The target was a fluoroacetyl-CoA-specific thioesterase-like domain-containing protein from the Terrabacteria group, and the sequence used may be a single domain of it. The binding site covered several strands together with neighbouring helices and loops.

Target sequence: MLTPMTLTPGLRAQLLIMVEKEDTATKVGSGDVPVLATPRLLAFAEQATVQAVAGALEPGQTSVGTKVALEHLVASPVGTHVEITAELTEVAERRLVFTFTARDRQTTVATGTVERVVVDRERFLAKLSR

The starting design was a helical minibinder of 67 residues: NREQRRELRGIIRNRQRRLGRVIRQKAEAARTLGGERGALKQYQKTRRIAALESAIRMYQRELAELQ

A model of the two together, with the target as the first chain:
């Protein structure tokens, strides 16, 4: 018997990553310093938002990112472990708002928000192909 | 100190439990998804497993240095 899934505020996920060479600004092309790239950190944060609601989406549904805000406060060299926590804070029909925090142990390295919209995957892709 | 050691043990245990969950999720993805979807999921889980294993080793070393 399947358990019903509900999109409700409070859904959360944690993602632990170790910064690798391919995650650096130098490798990504967003800067010339070999530390965790801001766009790569955002990608990890979005991954955490996807994980937070994965169990609450129905078959055929997905979500797409629509708005982001990010403060990247502390640089993270290769080999640093960063833990990203994302929490769903608002649900308005198909619009989802998350907050996230990235931490290196007790140090907050980034904070921000992500908005996503729940869509039917097939229908969304059909609109793109015209 | 004693409080610090207790905290590290808790972190290690938490990471070990999470590691077990991700390993099971990876195995489930291999059984239920094929092709590109399955490969992507398995790659993502593999990367998370490596990070968790590395963190556990690091915290265990720190715990040993406090004793």
């Amino acid at each position: 018997m399947l358990t019903p899934m509900t999109l409700t505020p409070g859904l959360r996920a944690q993602l632990l990553i170790m910064v690798e060479k391919e995650d650096t600004a130098t490798k990504v092309g967003s800067g010339d310093v070999p530390v965790l790239a801001t766009p790569r950190l955002l990608a990890f944060a979005e991954q955490a938002t996807v994980q937070a609601v994965a169990g609450a989406l129905e078959p055929g549904q997905t979500s797409v990112g629509t708005k982001v805000a990010l403060e990247h406060l502390v640089a993270s060299p290769v080999g640093t472990h960063v833990e990203i926590t994302a929490e769903l804070t608002e649900v308005a029909e198909r619009r989802l708002v998350f907050t996230f925090t990235a931490r290196d142990r007790q140090t907050t390295v980034a904070t921000g928000t992500v908005e996503r919209v729940v869509v039917d995957r097939e229908r969304f892709l059909a609109k793109l192909s015209r | 100190n004693r409080e610090q050691r207790r905290e590290l043990r808790g972190i290690i245990r938490n990471r070990q439990r999470r590691l077990g969950r991700v390993i099971r999720q990876k195995a489930e993805a291999a059984r239920t998804l094929g092709g590109e979807r399955g490969a992507l999921k398995q790659y993502q889980k593999t990367r998370r497993i490596a990070a968790l294993e590395s963190a556990i080793r690091m915290y265990q070393r720190e715990l040993a240095e406090l004793q």

All structures and binding outcomes described here were computed, and none was measured in an experiment.

At the start, Arg15 and Arg18 on the binder's first helix paired with target Glu83. The second helix supplied the rest of the interface, running from target Glu20 and Asp23, across the strand residues Leu15 to Ile17 and His81, to the loop residue Arg105. Each variant carried one swap and was compared with its parent, the best design up to that point.

Swapping binder Arg15 to Leu gave looser predicted binding. Leucine could not replace the arginine's salt bridge to target Glu83, which may explain the loss. The variant could not be placed reliably on the target, so its own contacts were unknown.

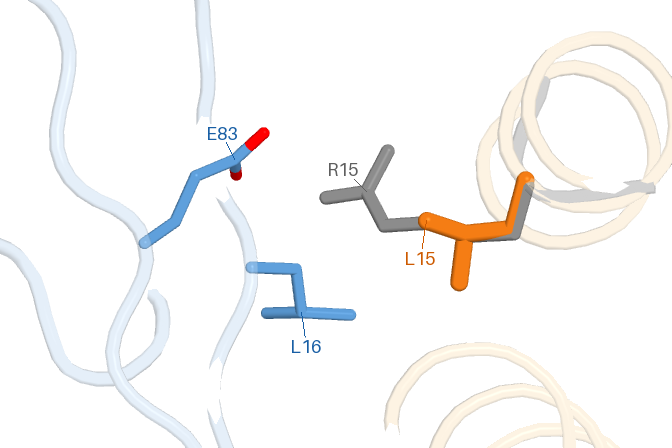
Arg15 to Leu is laid onto the parent's pose near target Leu16 and Glu83, with the old side chain gray, the new one orange and target residues blue. The close-ups each come from a single predicted structure, whose polar contacts are dashed; the text counts only contacts that most of the models share.

The Tyr59 to Glu variant was compared with the parent, and its predicted binding was judged worse. This second-helix tyrosine had only grazed target Arg105. A glutamate might seem a natural partner for that arginine, but no dependable bound arrangement emerged to support such a pairing.

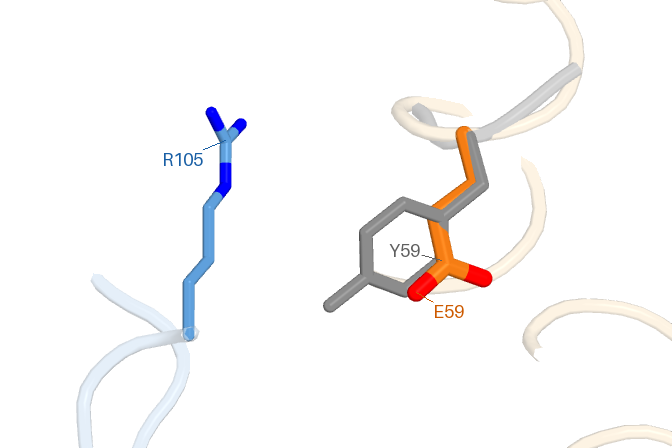
Tyr59 to Glu is overlaid on the parent's pose beside target Arg105.

As for Arg47 to Tyr, this binder was predicted to hold the target more loosely. From the second helix, the arginine had formed salt bridges with target Glu20 and Asp23 and rested against Phe44. Tyrosine offered a ring for packing but no charge for the acids, and the variant's placement was uncertain.

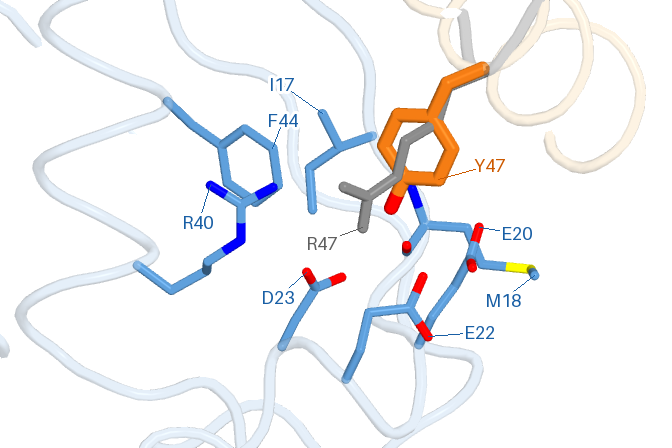
Arg47 to Tyr is laid onto the parent's pose among target Glu20, Glu22, Asp23 and Phe44.

With Gln44 to Leu applied on the second helix, binding was expected to be reduced. The glutamine had made only glancing contact with target Gln47, and the variant had no trustworthy pose. So faint a contact did not explain the loss.

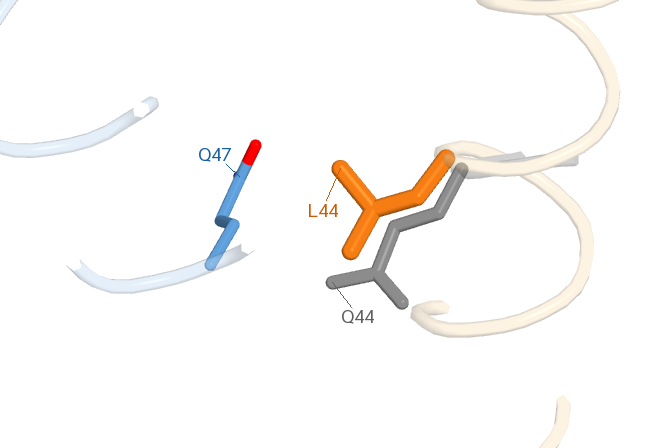
Gln44 to Leu is shown beside target Gln47.

Introducing Ala55 to Tyr loosened the modelled binding. This second-helix alanine had sat against target His81, with a backbone hydrogen bond between them. A bulky ring probably did not fit so close to the strand, although no reliable complex was available to confirm a clash.

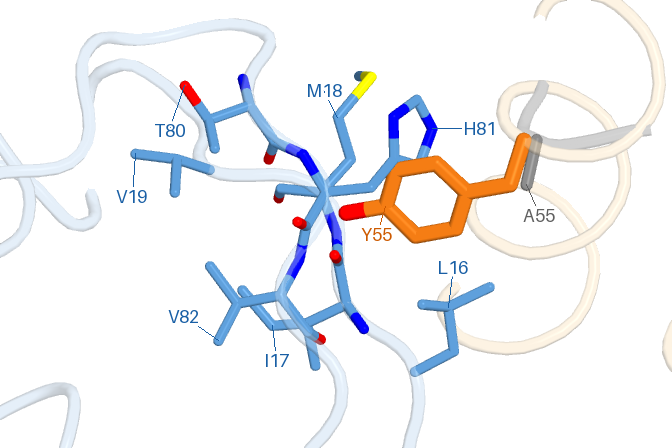
Ala55 to Tyr is overlaid on the parent's pose near target Leu16 to Val19 and Thr80 to Val82.

Set against the parent, the Met58 to Tyr variant was judged worse in predicted binding. The methionine, a helical turn beyond Ala55, had leaned on target Arg105. A rigid ring may have followed that surface less well than a flexible chain, but its position remained unresolved.

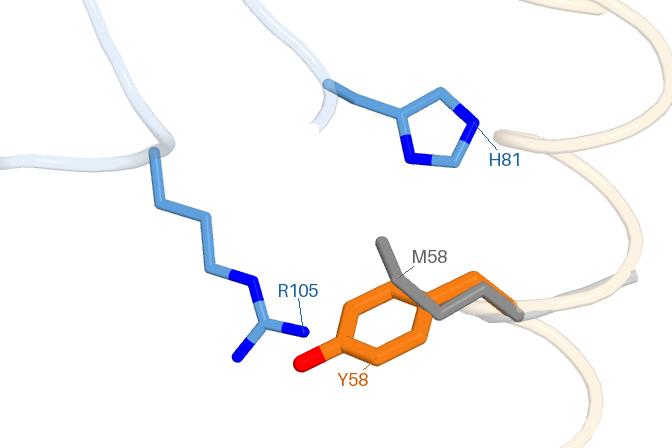
Met58 to Tyr is laid onto the parent's pose beside target His81 and Arg105.

In the case of Arg47 to Met, the binder was computed to bind more loosely, and no convincing pose was found. Methionine kept a long, flexible chain but could not form the salt bridges to target Glu20 and Asp23. Together with the tyrosine result, this suggested that packing alone was insufficient here.

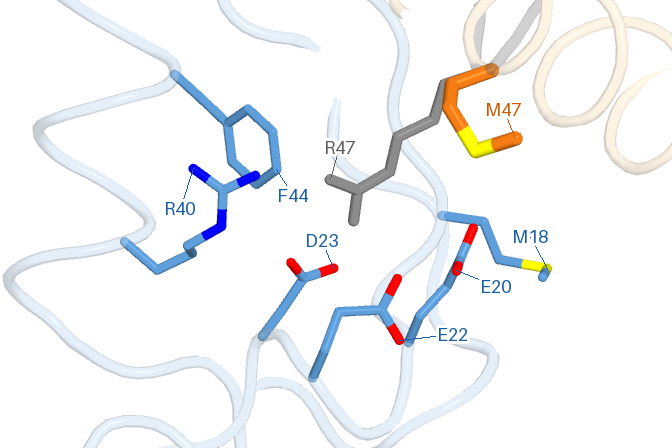
Arg47 to Met is overlaid on the parent's pose near target Glu20, Glu22, Asp23 and Phe44.

With Ala50 to Arg in place, predicted binding was greatly enhanced. The alanine had made no lasting contact, whereas the arginine reached from the second helix to form a salt bridge with target Glu20. Elsewhere, binder Tyr43 gained a hydrogen bond and Arg47 a salt bridge to target Glu22, and binder Arg37 settled against target Arg121. Binder Arg18 lost its hydrogen bond to target Gln14, and Arg47 its packing against target Phe44. The gain plausibly came from fuller engagement of the acidic patch as a whole. This variant became the parent.

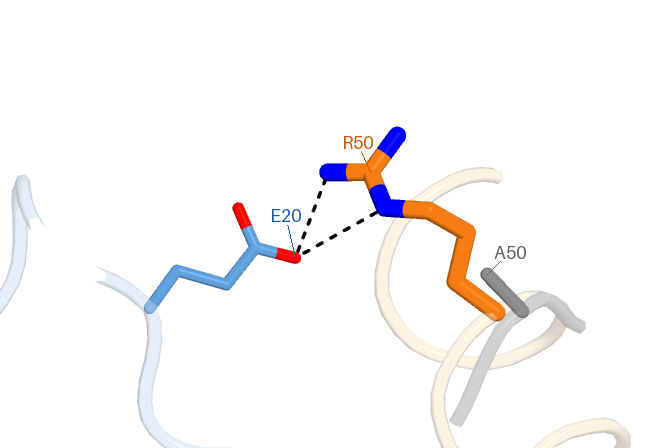
Ala50 to Arg is shown with target Glu20.

Swapping Tyr59 to Asp in this new parent gave far looser predicted binding and no reliable pose. As with glutamate, an acid was a poor substitute for the ring, though the tyrosine's light touch on target Arg105 did not account for so large an effect.

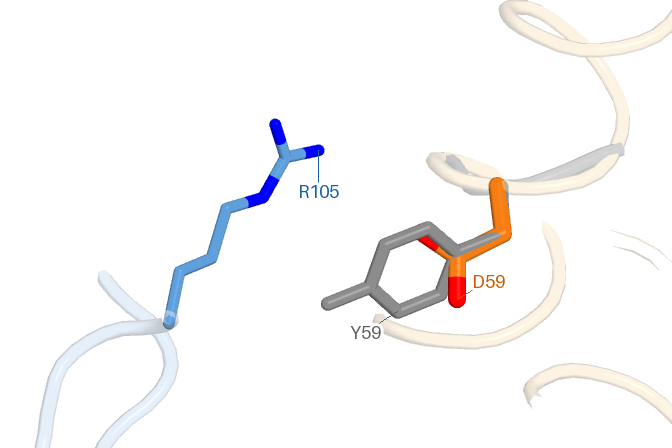
Tyr59 to Asp is laid onto the parent's pose beside target Arg105.

The Arg50 to Gln variant was weighed against the parent, and its computed binding was far worse. Neutral glutamine could not keep the salt bridge to target Glu20, and the binder's placement became uncertain. In this parent, the arginine may have helped to hold the surrounding contacts in register.

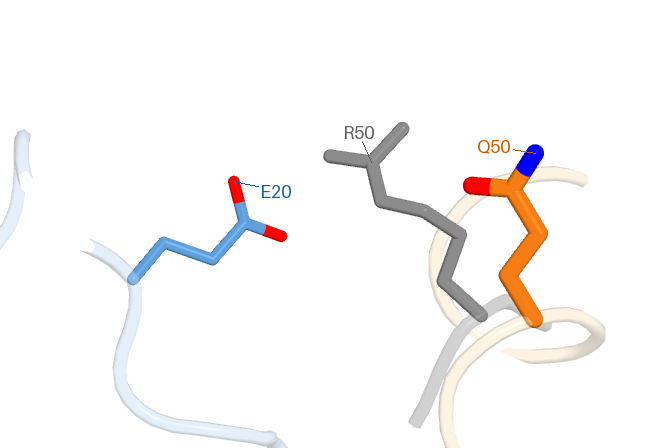
Arg50 to Gln is shown next to target Glu20.

As for Arg47 to Leu, the binder was predicted to bind far more loosely. The arginine had bridged to target Glu20, Glu22 and Asp23 and donated a hydrogen bond to the backbone of Met18, despite the nearby positive charge of target Arg40. Leucine's side chain could do neither, and no credible complex emerged.

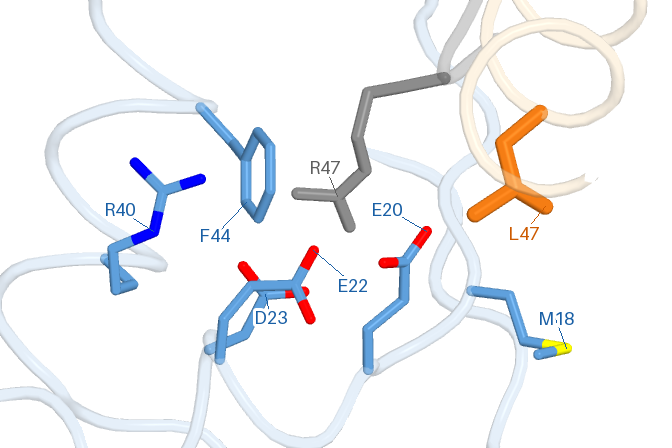
Arg47 to Leu is shown among target Met18, Glu20, Glu22, Asp23 and Arg40.

With Arg48 to Glu applied, binding was predicted to be enhanced. This second-helix arginine had lain against target Leu15 and formed a hydrogen bond with Gln51. Glutamate kept the packing and lost the hydrogen bond, so direct contacts did not explain the gain. One possibility was that an acid eased repulsion within a very arginine-rich binder. The variant, carrying both Glu48 and Arg50, became the parent.

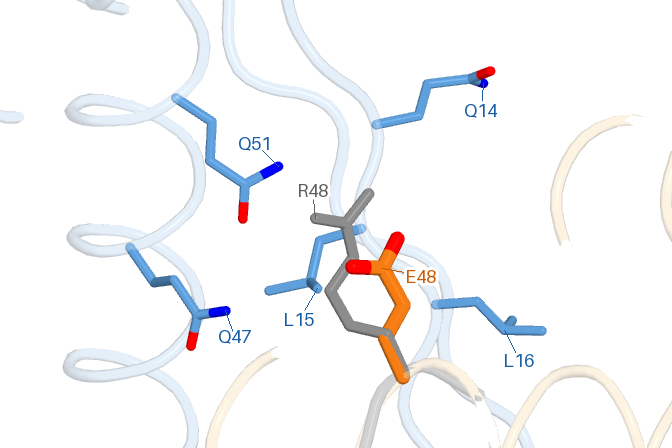
Arg48 to Glu is shown with target Leu15, Gln47 and Gln51.

Introducing Arg18 to Gln left predicted binding about steady. The salt bridge to target Glu83 gave way to faint contacts with Gln14, Leu16 and Glu83. Meanwhile, binder Arg15 gained packing against target Leu16, and binder Glu48 a hydrogen bond to target Gln47, perhaps in compensation. The parent was retained.

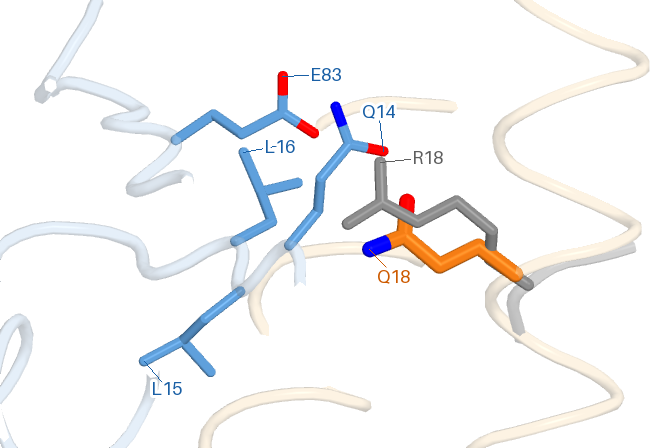
Arg18 to Gln is shown near target Gln14, Leu16 and Glu83.

The Arg37 to Gln variant was judged roughly equivalent to the parent in modelled binding. On the second helix, the arginine had rested against target Arg121, bringing like charges together, while glutamine only brushed it. Lost packing and relieved repulsion may have cancelled out, and the swap was not kept.

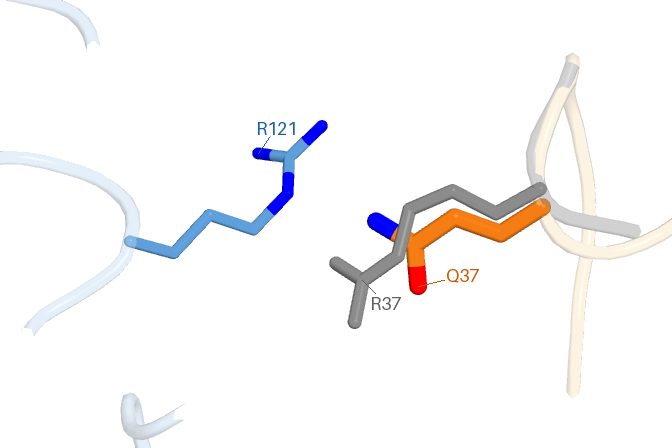
Arg37 to Gln is shown beside target Arg121.

In the case of Ala55 to Asn, the binder was expected to bind much like the parent. Asparagine preserved the packing and backbone hydrogen bond with target His81 and also reached Leu16. Binder Ala51 gained a backbone hydrogen bond to His81, while binder Ser54 and Met58 stopped packing against it. The site apparently had room for a modestly larger residue, without net benefit, so Ala55 stayed.

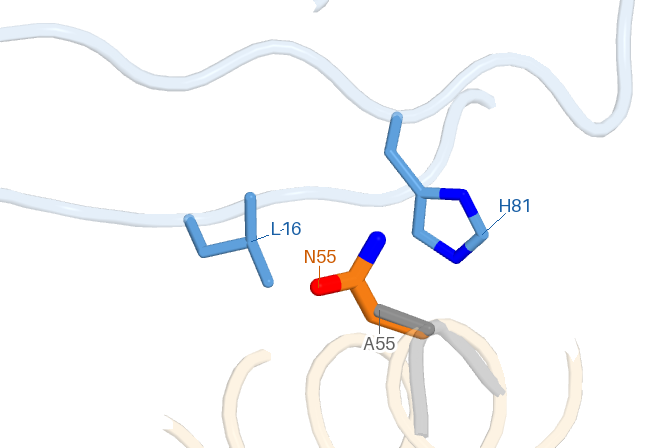
Ala55 to Asn is shown with target Leu16 and His81.

With Tyr59 to Asp applied again, now in the parent carrying Glu48, predicted binding was greatly reduced. The slight contact with target Arg105 vanished, the binder shifted, and its Ser54 and Ala55 lost their packing against target His81. Binder Arg47 also moved away from target Arg40. The tyrosine may therefore have mattered indirectly, by supporting the helix or its seating, particularly as aspartate tends to destabilize helices.

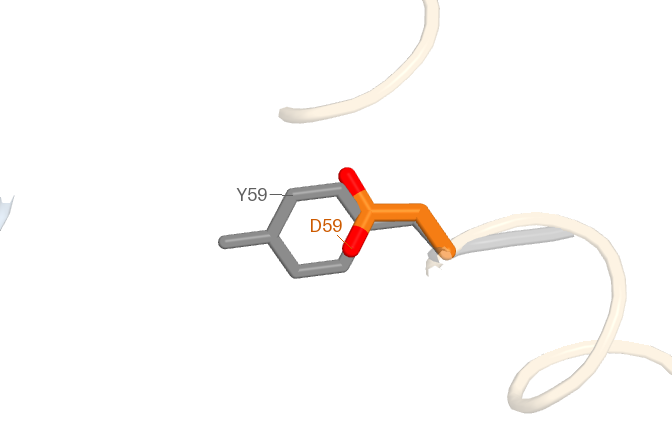
Tyr59 to Asp is shown with the parent laid onto the new pose and no target residue close enough to draw.

Swapping Arg50 to His left computed binding about steady, although histidine gave up the salt bridge to target Glu20 and made no persistent contact. That bridge was thus apparently dispensable here. The contacts did not explain why histidine fared so differently from glutamine, but the two were tested in different parents, and Glu48 may have made the loss easier to bear. Arg50 was retained.

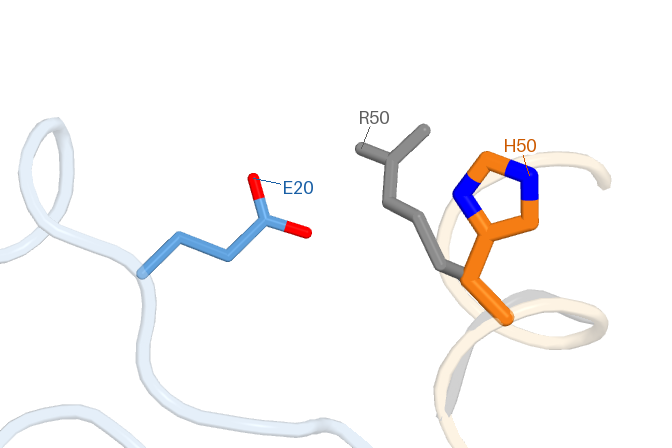
Arg50 to His is shown beside target Glu20.

The Arg47 to Leu swap was repeated in the parent carrying Glu48, and its predicted binding was judged far worse. Without the arginine's links to target Glu20, Glu22, Asp23 and the Met18 backbone, the binder again could not be placed reliably. Glu48 evidently did not make up for this loss.

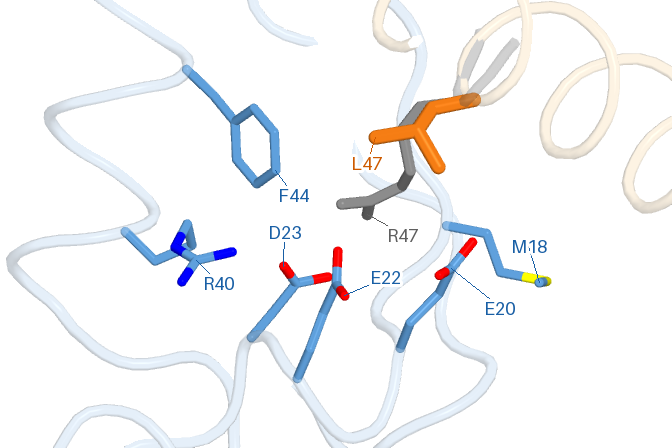
Arg47 to Leu is overlaid on the parent's pose among target Met18, Glu20, Glu22 and Asp23.

As for Arg18 to Met, the binder was predicted to bind about as well as the parent. Methionine traded the salt bridge to target Glu83 for packing against Gln14. Binder Lys45 gained a hydrogen bond to target Gln51, binder Arg47 regained contact with target Phe44, and binder Glu48 exchanged its packing on target Leu15 for a hydrogen bond to Gln47. As with glutamine, the charge at position 18 seemed replaceable, and the swap was not carried forward.

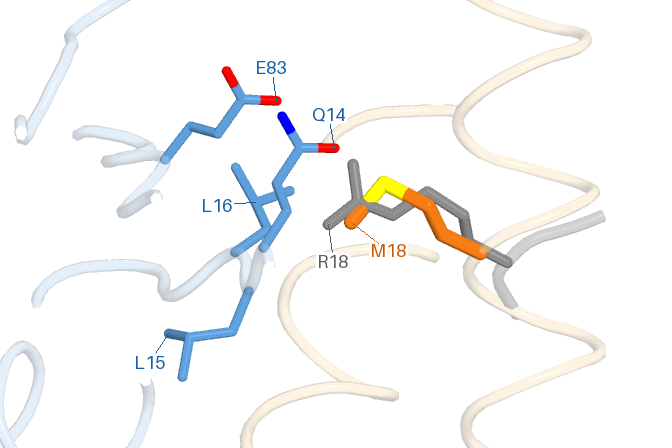
Arg18 to Met is shown near target Gln14, Leu16 and Glu83.

The best design overall combined Ala50 to Arg with Arg48 to Glu, and its predicted binding was far better than that of the start.

Final sequence: NREQRRELRGIIRNRQRRLGRVIRQKAEAARTLGGERGALKQYQKTREIRALESAIRMYQRELAELQ

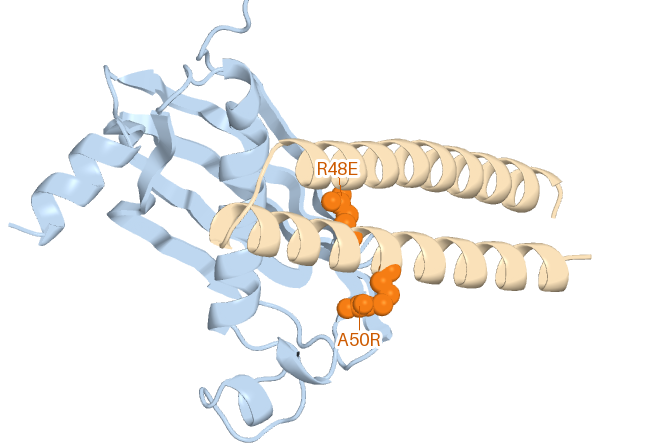
The final complex is shown with the target pale blue, the binder pale orange and the side chains that differ from the start as orange spheres.

Taken together, the predictions favored a helix that brought positive charge to target Glu20, Glu22 and Asp23 while lying close against the neighbouring strands. Binder Arg47 was the clearest anchor, since tyrosine, methionine and leucine all weakened modelled binding. Arginine was favored at position 50, with histidine tolerated once Glu48 was present, and glutamate was preferred to arginine at 48. In the final model, binder Ala51 and Leu52 covered the target strand around Leu16, binder Ser54, Ala55 and Met58 met target His81, and binder Glu62 paired with target Arg105.

The predictions also favored a compact residue, alanine or asparagine, at binder position 55, while positions 18 and 37 accepted the neutral replacements tried. They argued against removing the charge at 47, and against glutamine at 50, tyrosine at 55 or 58, leucine at 15 or 44, and an acid in place of Tyr59, however little that tyrosine appeared to touch the target.